# Antibody variants against a Lachnospiraceae helix-turn-helix protein

The target is a helix-turn-helix protein from Lachnospiraceae: MYNTEESGKRLKELRVKAGKTQLEVATDLGVALESISRIERGVRGASVDMIEMLKDYYGTTADFIISGIETGNDIESLLASYPEEKQQMALKILKGILENI

The starting Fv, its heavy (HC) and light (LC) chains each numbered sequentially: VH: EVQLQESGPSLVKPSQTLSLTCSVTGDTSTIKFWSWIRKFPGNKLEYMGYISSEGITFYHPSLKSRISITRDTSKNQHYLQLSSVTTEDTATYYCANDEFDYWGEGTLVTVSA VL: DIVLTQSPATLSVTPGDSVSLSCRASQSVLDNLHWYQQKSHESPRLLIKYTSELQSGIPSRFSGSGSGTDFTLSINSVETEDFGMYFCQQDFTGPHTFGGGTKLEIK

Backbone model:
Amino acid sequence: MYNTEESGKRLKELRVKAGKTQLEVATDLGVALESISRIERGVRGASVDMIEMLKDYYGTTADFIISGIETGNDIESLLASYPEEKQQMALKILKGILENI
Amino acid sequence: EVQLQESGPSLVKPSQTLSLTCSVTGDTSTIKFWSWIRKFPGNKLEYMGYISSEGITFYHPSLKSRISITRDTSKNQHYLQLSSVTTEDTATYYCANDEFDYWGEGTLVTVSA
Amino acid sequence: DIVLTQSPATLSVTPGDSVSLSCRASQSVLDNLHWYQQKSHESPRLLIKYTSELQSGIPSRFSGSGSGTDFTLSINSVETEDFGMYFCQQDFTGPHTFGGGTKLEIK
């Protein structure tokens, strides 16, 4: 379940960790300051498009923003530096390992 | 429930500064931005700018040289000043919160010699 | 500045008719498009926020749809209290802008 207050707190933490003000983030993304403020306060959840912009801006995942999930992020981040065929093979190998232990 | 009420002069002479006050009552704890909007004759609405609860201002670029929005948190008021007015500034002036679900009643300001 | 173009400028209808009002943005505003009603001698009243979210206390005959650049306010079975001006507004980018309005009037 999307909890807009908890998602907003995670977005605020990402912004503070990046050393940015809300005004700087709004300026960098070309959006109104009020939009960043509302999302971080949880008054309204971010739209899918806004979540896409924010995940790219902060270098995180939609899963982290929406749900706080980090485990899939680590695997996808590791794999993203490799060609797609290597990514698929790595996942197939991982699946085989997990099924036999 | 939040209520907003504009006050100030209804007649201002050209080249003077228009000064308006927005008085706010009710629970304002969820409101972070305080805006001014005006409606010209002919039903054209113009967003003029805001002041945030942290004191950050934004002004419409066409007004940036003439507009000032300030607030007094102890009085629960915010203020609009528009300098060097002309007859083109004749309008009904509204204050509103950032979601525009609370608007003041509006005050007509006429700029005339 | 994002320009919002409302059409038609005037819409003359009989109570009981269903109508649609158009708002087109000069560039995408995502879903940050809101609709207001303003009757004579009153302040604007928010009807719909974020394209389709009906504001509390607004009758269900009002609805909104669209995305990006094309948005529609629909009124199912217009009532006599619905006549007045309707404005769209975007707050995706600054400065916030309003459309020129559609006047809904009795035929």

All structures and effects of sequence changes described here are model predictions, not measurements.

## HC F33Y/Y50W

The HC F33Y/Y50W mutant is far less likely to bind than the starting design, by the model. In the original, HC F33 lies against target L33, E34 and S37, and HC Y50 also rests on E34. Enlarging both rings may crowd this shared surface, but the mutant has no reliable pose in which to check. The starting design remains the incumbent.

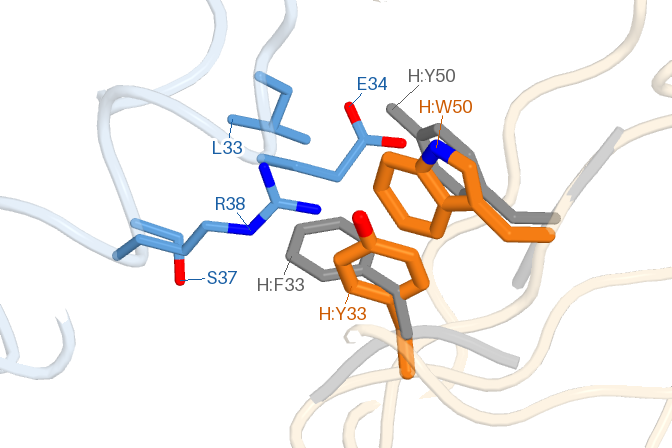
HC F33Y/Y50W overlaid on the earlier pose near target L33, E34, S37 and R38, with old side chains gray, new ones orange and target residues blue. Throughout, dashed lines are the polar contacts of just the one model drawn; a bond that most other predictions lack is treated as absent in the text.

## HC I56V/LC N32V

Predicted affinity is lower for HC I56V/LC N32V, and the pair is dropped. HC I56 in CDR-H2 sits against target L33, whereas the shorter valine only grazes L23 and L33. LC N32 brushes target S35, and valine there makes no persistent contact. The salt bridge from HC D98 to target R38 also disappears. Either change could be responsible.

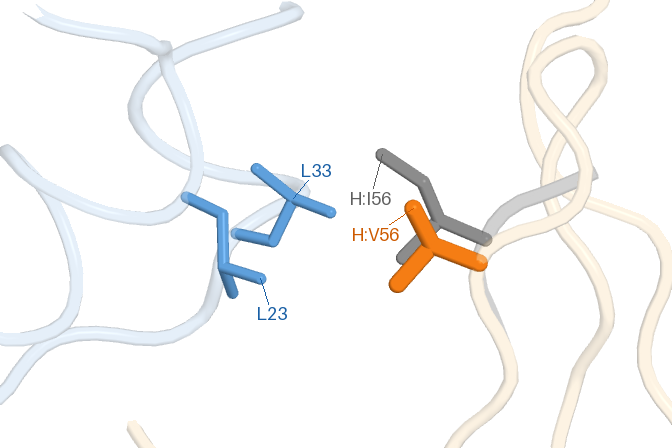
HC I56V beside target L23 and L33.

## HC F33D

On its own, HC F33D is computed to be unfavorable, so the phenylalanine stays. The model cannot place this complex with confidence. Aspartate presumably offers too little nonpolar surface for target L33, and it would bring a negative charge close to E34.

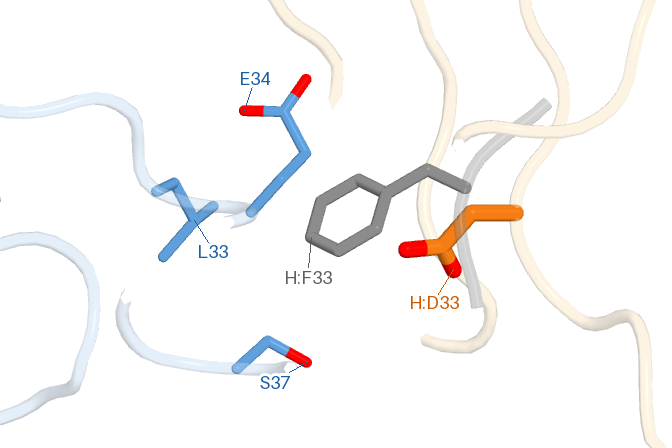
HC F33D superimposed on the earlier pose, with target L33, E34 and S37.

## LC L30F

LC L30F raises predicted affinity and becomes the incumbent. The leucine in CDR-L1 rests only on target D49, while phenylalanine keeps that contact and extends along the helix to M50 and M53. Flexible methionine side chains fit well around an aromatic ring, so the added hydrophobic burial is the likely source of the gain.

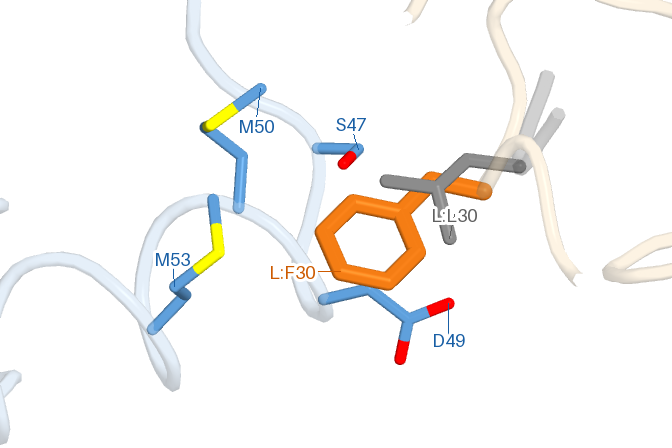
LC L30F with target S47, D49, M50 and M53.

## HC F33L/Y50N

By the model, HC F33L/Y50N is much less likely to bind than the incumbent, and it is discarded. It removes both rings that cover the target's L33 to S37 stretch and yields no dependable pose. Leucine preserves hydrophobicity but lacks a flat face, and asparagine is short and polar, though their effects cannot be separated here.

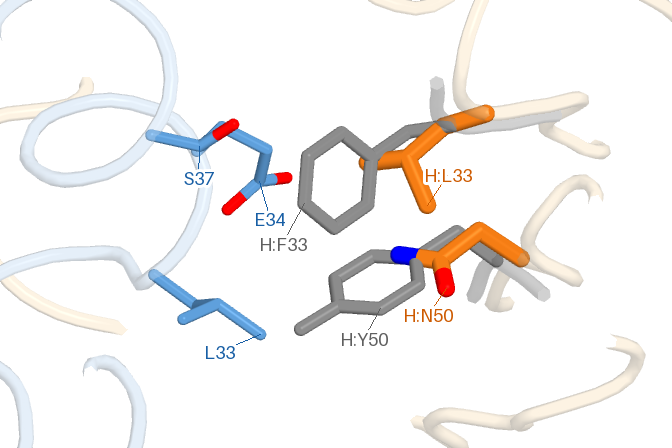
HC F33L/Y50N laid onto the earlier pose beside target L33, E34 and S37.

## HC E99W

With HC E99W, predicted affinity falls, and the glutamate is retained. HC E99 in CDR-H3 both lies against target R38 and forms a salt bridge with it. Tryptophan spreads over R38, V43 and R44 but cannot pair with the charge. Hydrogen bonds from LC Y50 to target R38 and from LC T93 to the target G30 backbone are lost too. Extra surface seems a poor substitute for the polar network around this arginine.

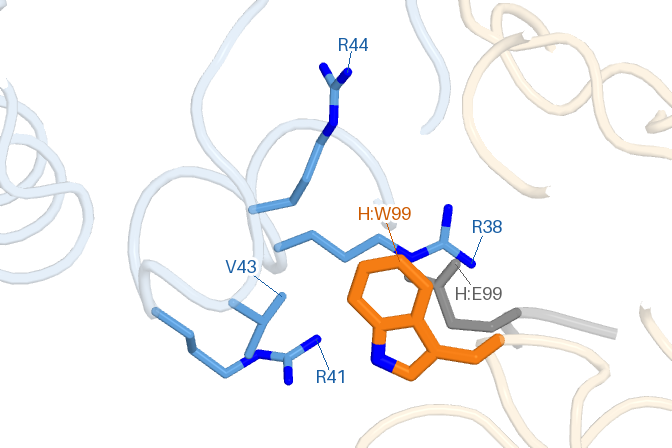
HC E99W among target R38, R41, V43 and R44.

## HC K32Y

The computed effect of HC K32Y is unfavorable, leaving the incumbent in place. The CDR-H1 lysine lies along target R41, and tyrosine touches S37 as well. Elsewhere, HC Y50 takes over the contact with target L33 from HC I56, and the LC T93 hydrogen bond is lost. The bulky ring may shift how the heavy chain sits.

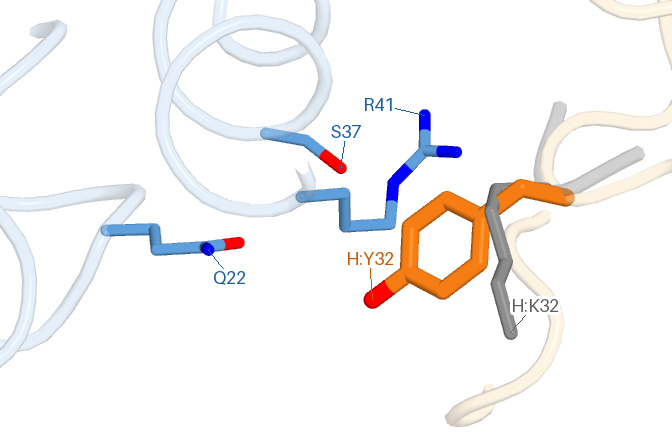
HC K32Y near target Q22, S37 and R41.

## LC Y50W

LC Y50W makes binding less likely, by the model, and is not kept. The CDR-L2 tyrosine hydrogen-bonds to target R38 and lies against R44. Tryptophan contacts both arginines without that bond, while HC E99 loses its packing against R38 and LC T93 again loses its hydrogen bond. The larger ring probably disturbs its neighbors around R38.

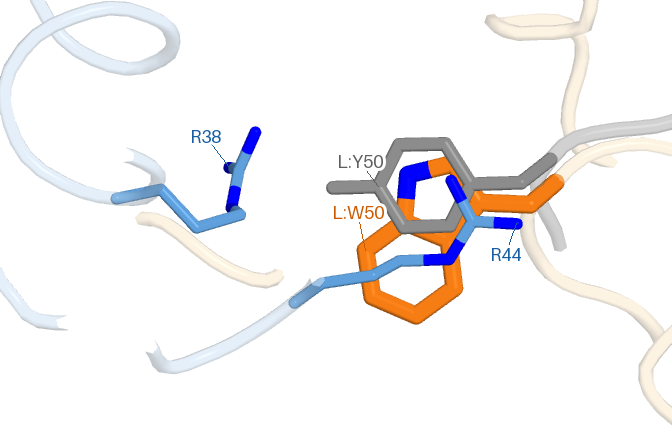
LC Y50W with target R38 and R44.

## LC N32Q/G94D

Predicted affinity is higher for LC N32Q/G94D, which takes over as the incumbent. Glutamine, a methylene longer than asparagine, turns a glancing contact with target S35 into a hydrogen bond. In CDR-L3, aspartate settles against target A32, which glycine hardly reached. Either or both may account for the gain.

HC Y50 also shifts from target E34 to L33. The LC T93 bond to the target G30 backbone vanishes here too, so its loss is probably a weak explanation for the earlier setbacks.

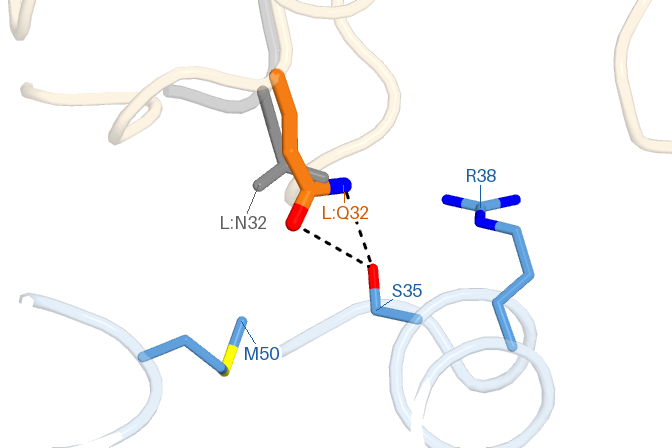
LC N32Q with target S35, R38 and M50.

## LC Q55H

LC Q55H is computed to be about neutral, and the incumbent stands. Neither glutamine nor histidine at this CDR-L2 position makes lasting contact with the target, which fits the lack of effect.

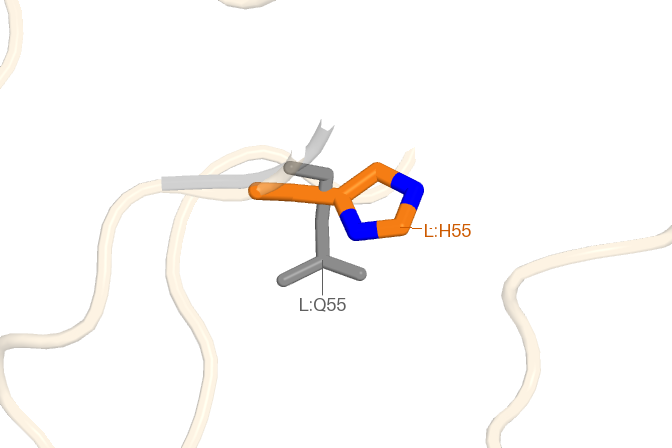
LC Q55H, with no target residue near enough to draw.

## HC K32I/LC P95S

The HC K32I/LC P95S mutant is more likely to bind, by the model, and both changes are carried forward. Isoleucine lies against target R41 as lysine did, but without a like charge or the bulk of tyrosine. LC position 95 has no stable target contact as proline or serine, although replacing proline could relax CDR-L3, where LC F92 now loses touch with target M50. No new contact explains the gain, and neither change is tested alone.

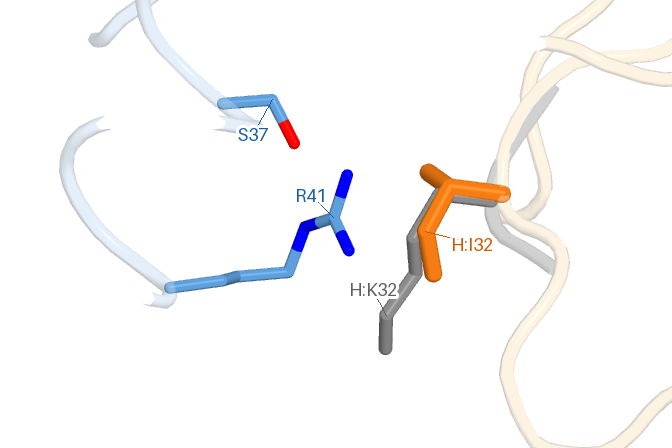
HC K32I beside target S37 and R41.

## HC T30N/I56T

HC T30N/I56T leaves predicted affinity essentially unchanged and is not adopted. HC position 30 only skims target R41 with either side chain. Threonine, β-branched like isoleucine, maintains the contact between HC position 56 and target L33, suggesting some latitude there.

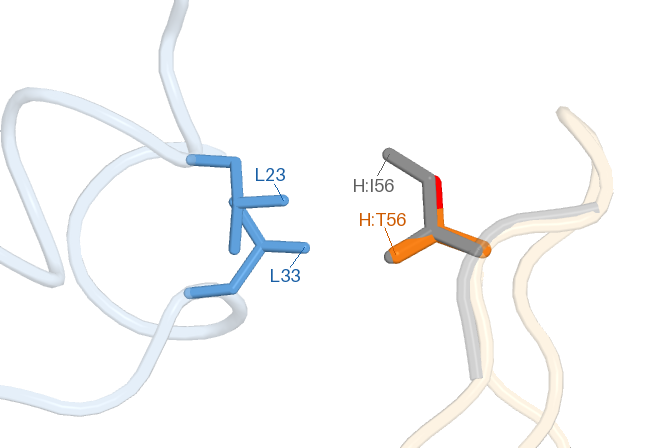
HC I56T next to target L23 and L33.

## HC F33H

Predicted affinity drops sharply with HC F33H, and the incumbent holds. Histidine keeps the contact with target E34 but gives up L33 and S37, and neighboring HC I32 moves from target R41 to E34. HC D98 regains a salt bridge to target R38, without rescuing the mutant. This isolated change suggests that a smaller, polar ring cannot span the patch that phenylalanine covers.

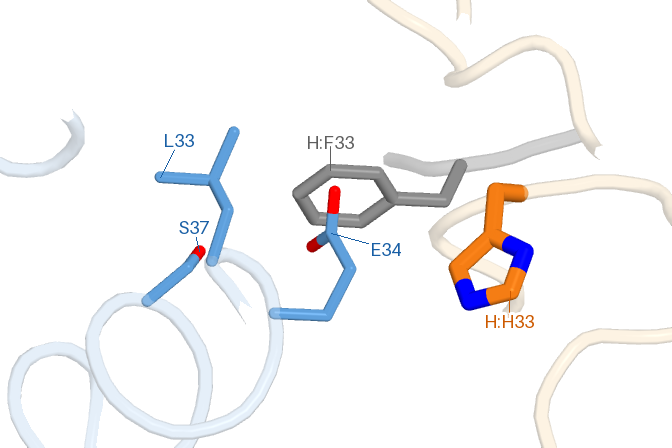
HC F33H with target L33, E34 and S37.

## LC D31L/F92M

LC D31L/F92M is computed to be unfavorable and is set aside. LC D31, initially paired with target R44, by now only brushes S47, and leucine sits more closely against that serine. Methionine preserves both the contact of LC F92 with target V31 and its backbone hydrogen bond to A32. The contacts therefore do not explain the decline, though losing a charge near R44 or a rigid ring on V31 could matter.

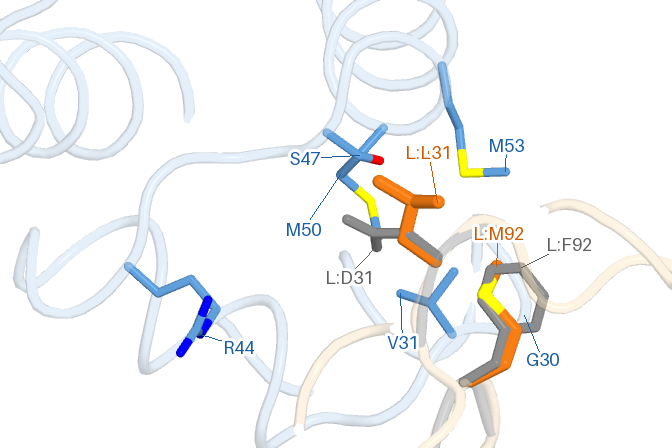
LC D31L/F92M with target G30, V31, R44, S47, M50 and M53.

## HC F33W/LC H96G

The model rates HC F33W/LC H96G as far less likely to bind, so neither change is kept. No trustworthy pose emerges. Tryptophan may be too large for the site on target L33, E34 and S37, and glycine cannot make the hydrogen bond that LC H96 forms with E34. Both changes affect that glutamate's surroundings, and either could be costly.

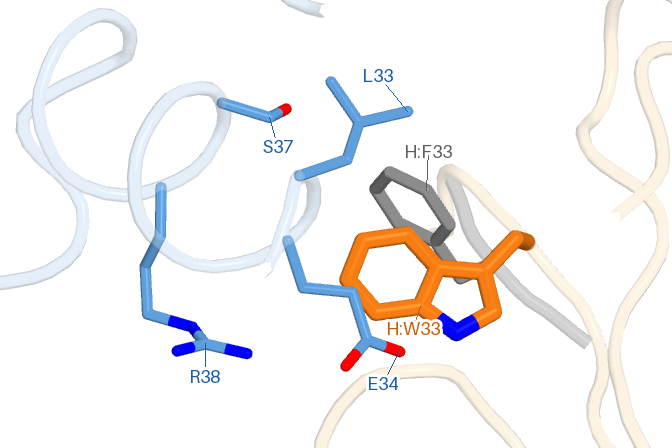
HC F33W placed on the earlier pose, with target L33, E34, S37 and R38.

## HC I56V/LC Y50F

For HC I56V/LC Y50F, predicted affinity is about level with the incumbent, which is retained. Valine holds onto target L33 this time, hinting that LC N32V was the costlier half of the earlier pair, although the background differs. Phenylalanine lies against target R38 and R44 without tyrosine's hydrogen bond. That bond thus looks dispensable, which points to size as the problem with tryptophan.

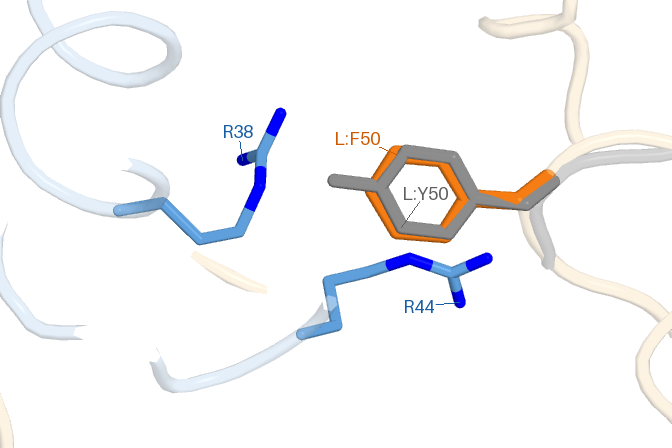
LC Y50F beside target R38 and R44.

## What the target wants from a binder

The best design combines HC K32I with LC L30F/N32Q/G94D/P95S. It has a confidently modelled interface and much higher predicted affinity than the start.

Its sequence is: VH: EVQLQESGPSLVKPSQTLSLTCSVTGDTSTIIFWSWIRKFPGNKLEYMGYISSEGITFYHPSLKSRISITRDTSKNQHYLQLSSVTTEDTATYYCANDEFDYWGEGTLVTVSA VL: DIVLTQSPATLSVTPGDSVSLSCRASQSVFDQLHWYQQKSHESPRLLIKYTSELQSGIPSRFSGSGSGTDFTLSINSVETEDFGMYFCQQDFTDSHTFGGGTKLEIK

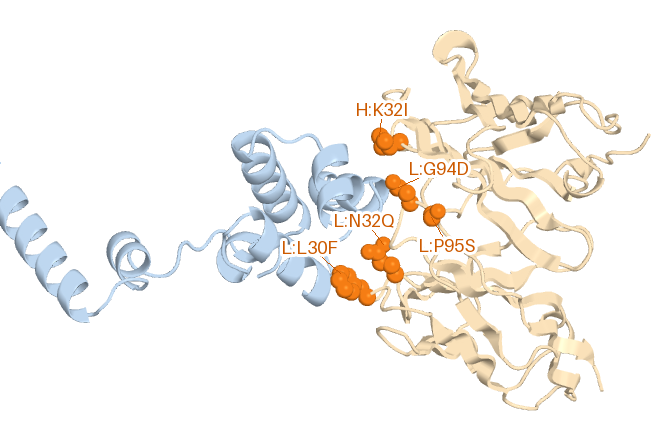
The final complex, with the target pale blue, the binder pale orange and side chains that differ from the start shown as orange spheres.

The predictions favor phenylalanine at HC 33, across target L33, E34 and S37. Every mutant that replaces it fares worse, including the lone aspartate and histidine changes. Nearby, HC Y50 and I56 cover target L33, with valine or threonine apparently tolerated at HC 56, and LC H96 hydrogen-bonds to target E34. A phenyl ring is also favored at LC 30, over target D49, M50 and M53, the only gain traced to a single change.

The target's arginines appear to want acidic partners and moderately sized neighbors. HC E99 and LC D91 pair with target R38, although D91 also sits near the like charge of E34, and LC E53 pairs with target R44. Tyrosine or phenylalanine suits LC 50, and isoleucine at HC 32, against target R41, belongs to a favorable pair.

Around target V31 to S35, the favored design has LC F92 on V31 and bonded to the A32 backbone, LC D94 on A32 and bonded to the L33 backbone, and LC Q32 reaching S35. The predictions argue against replacing HC F33, trading the HC E99 charge for bulk, or fitting tryptophan at LC 50 or tyrosine at HC 32 beside the target's arginines.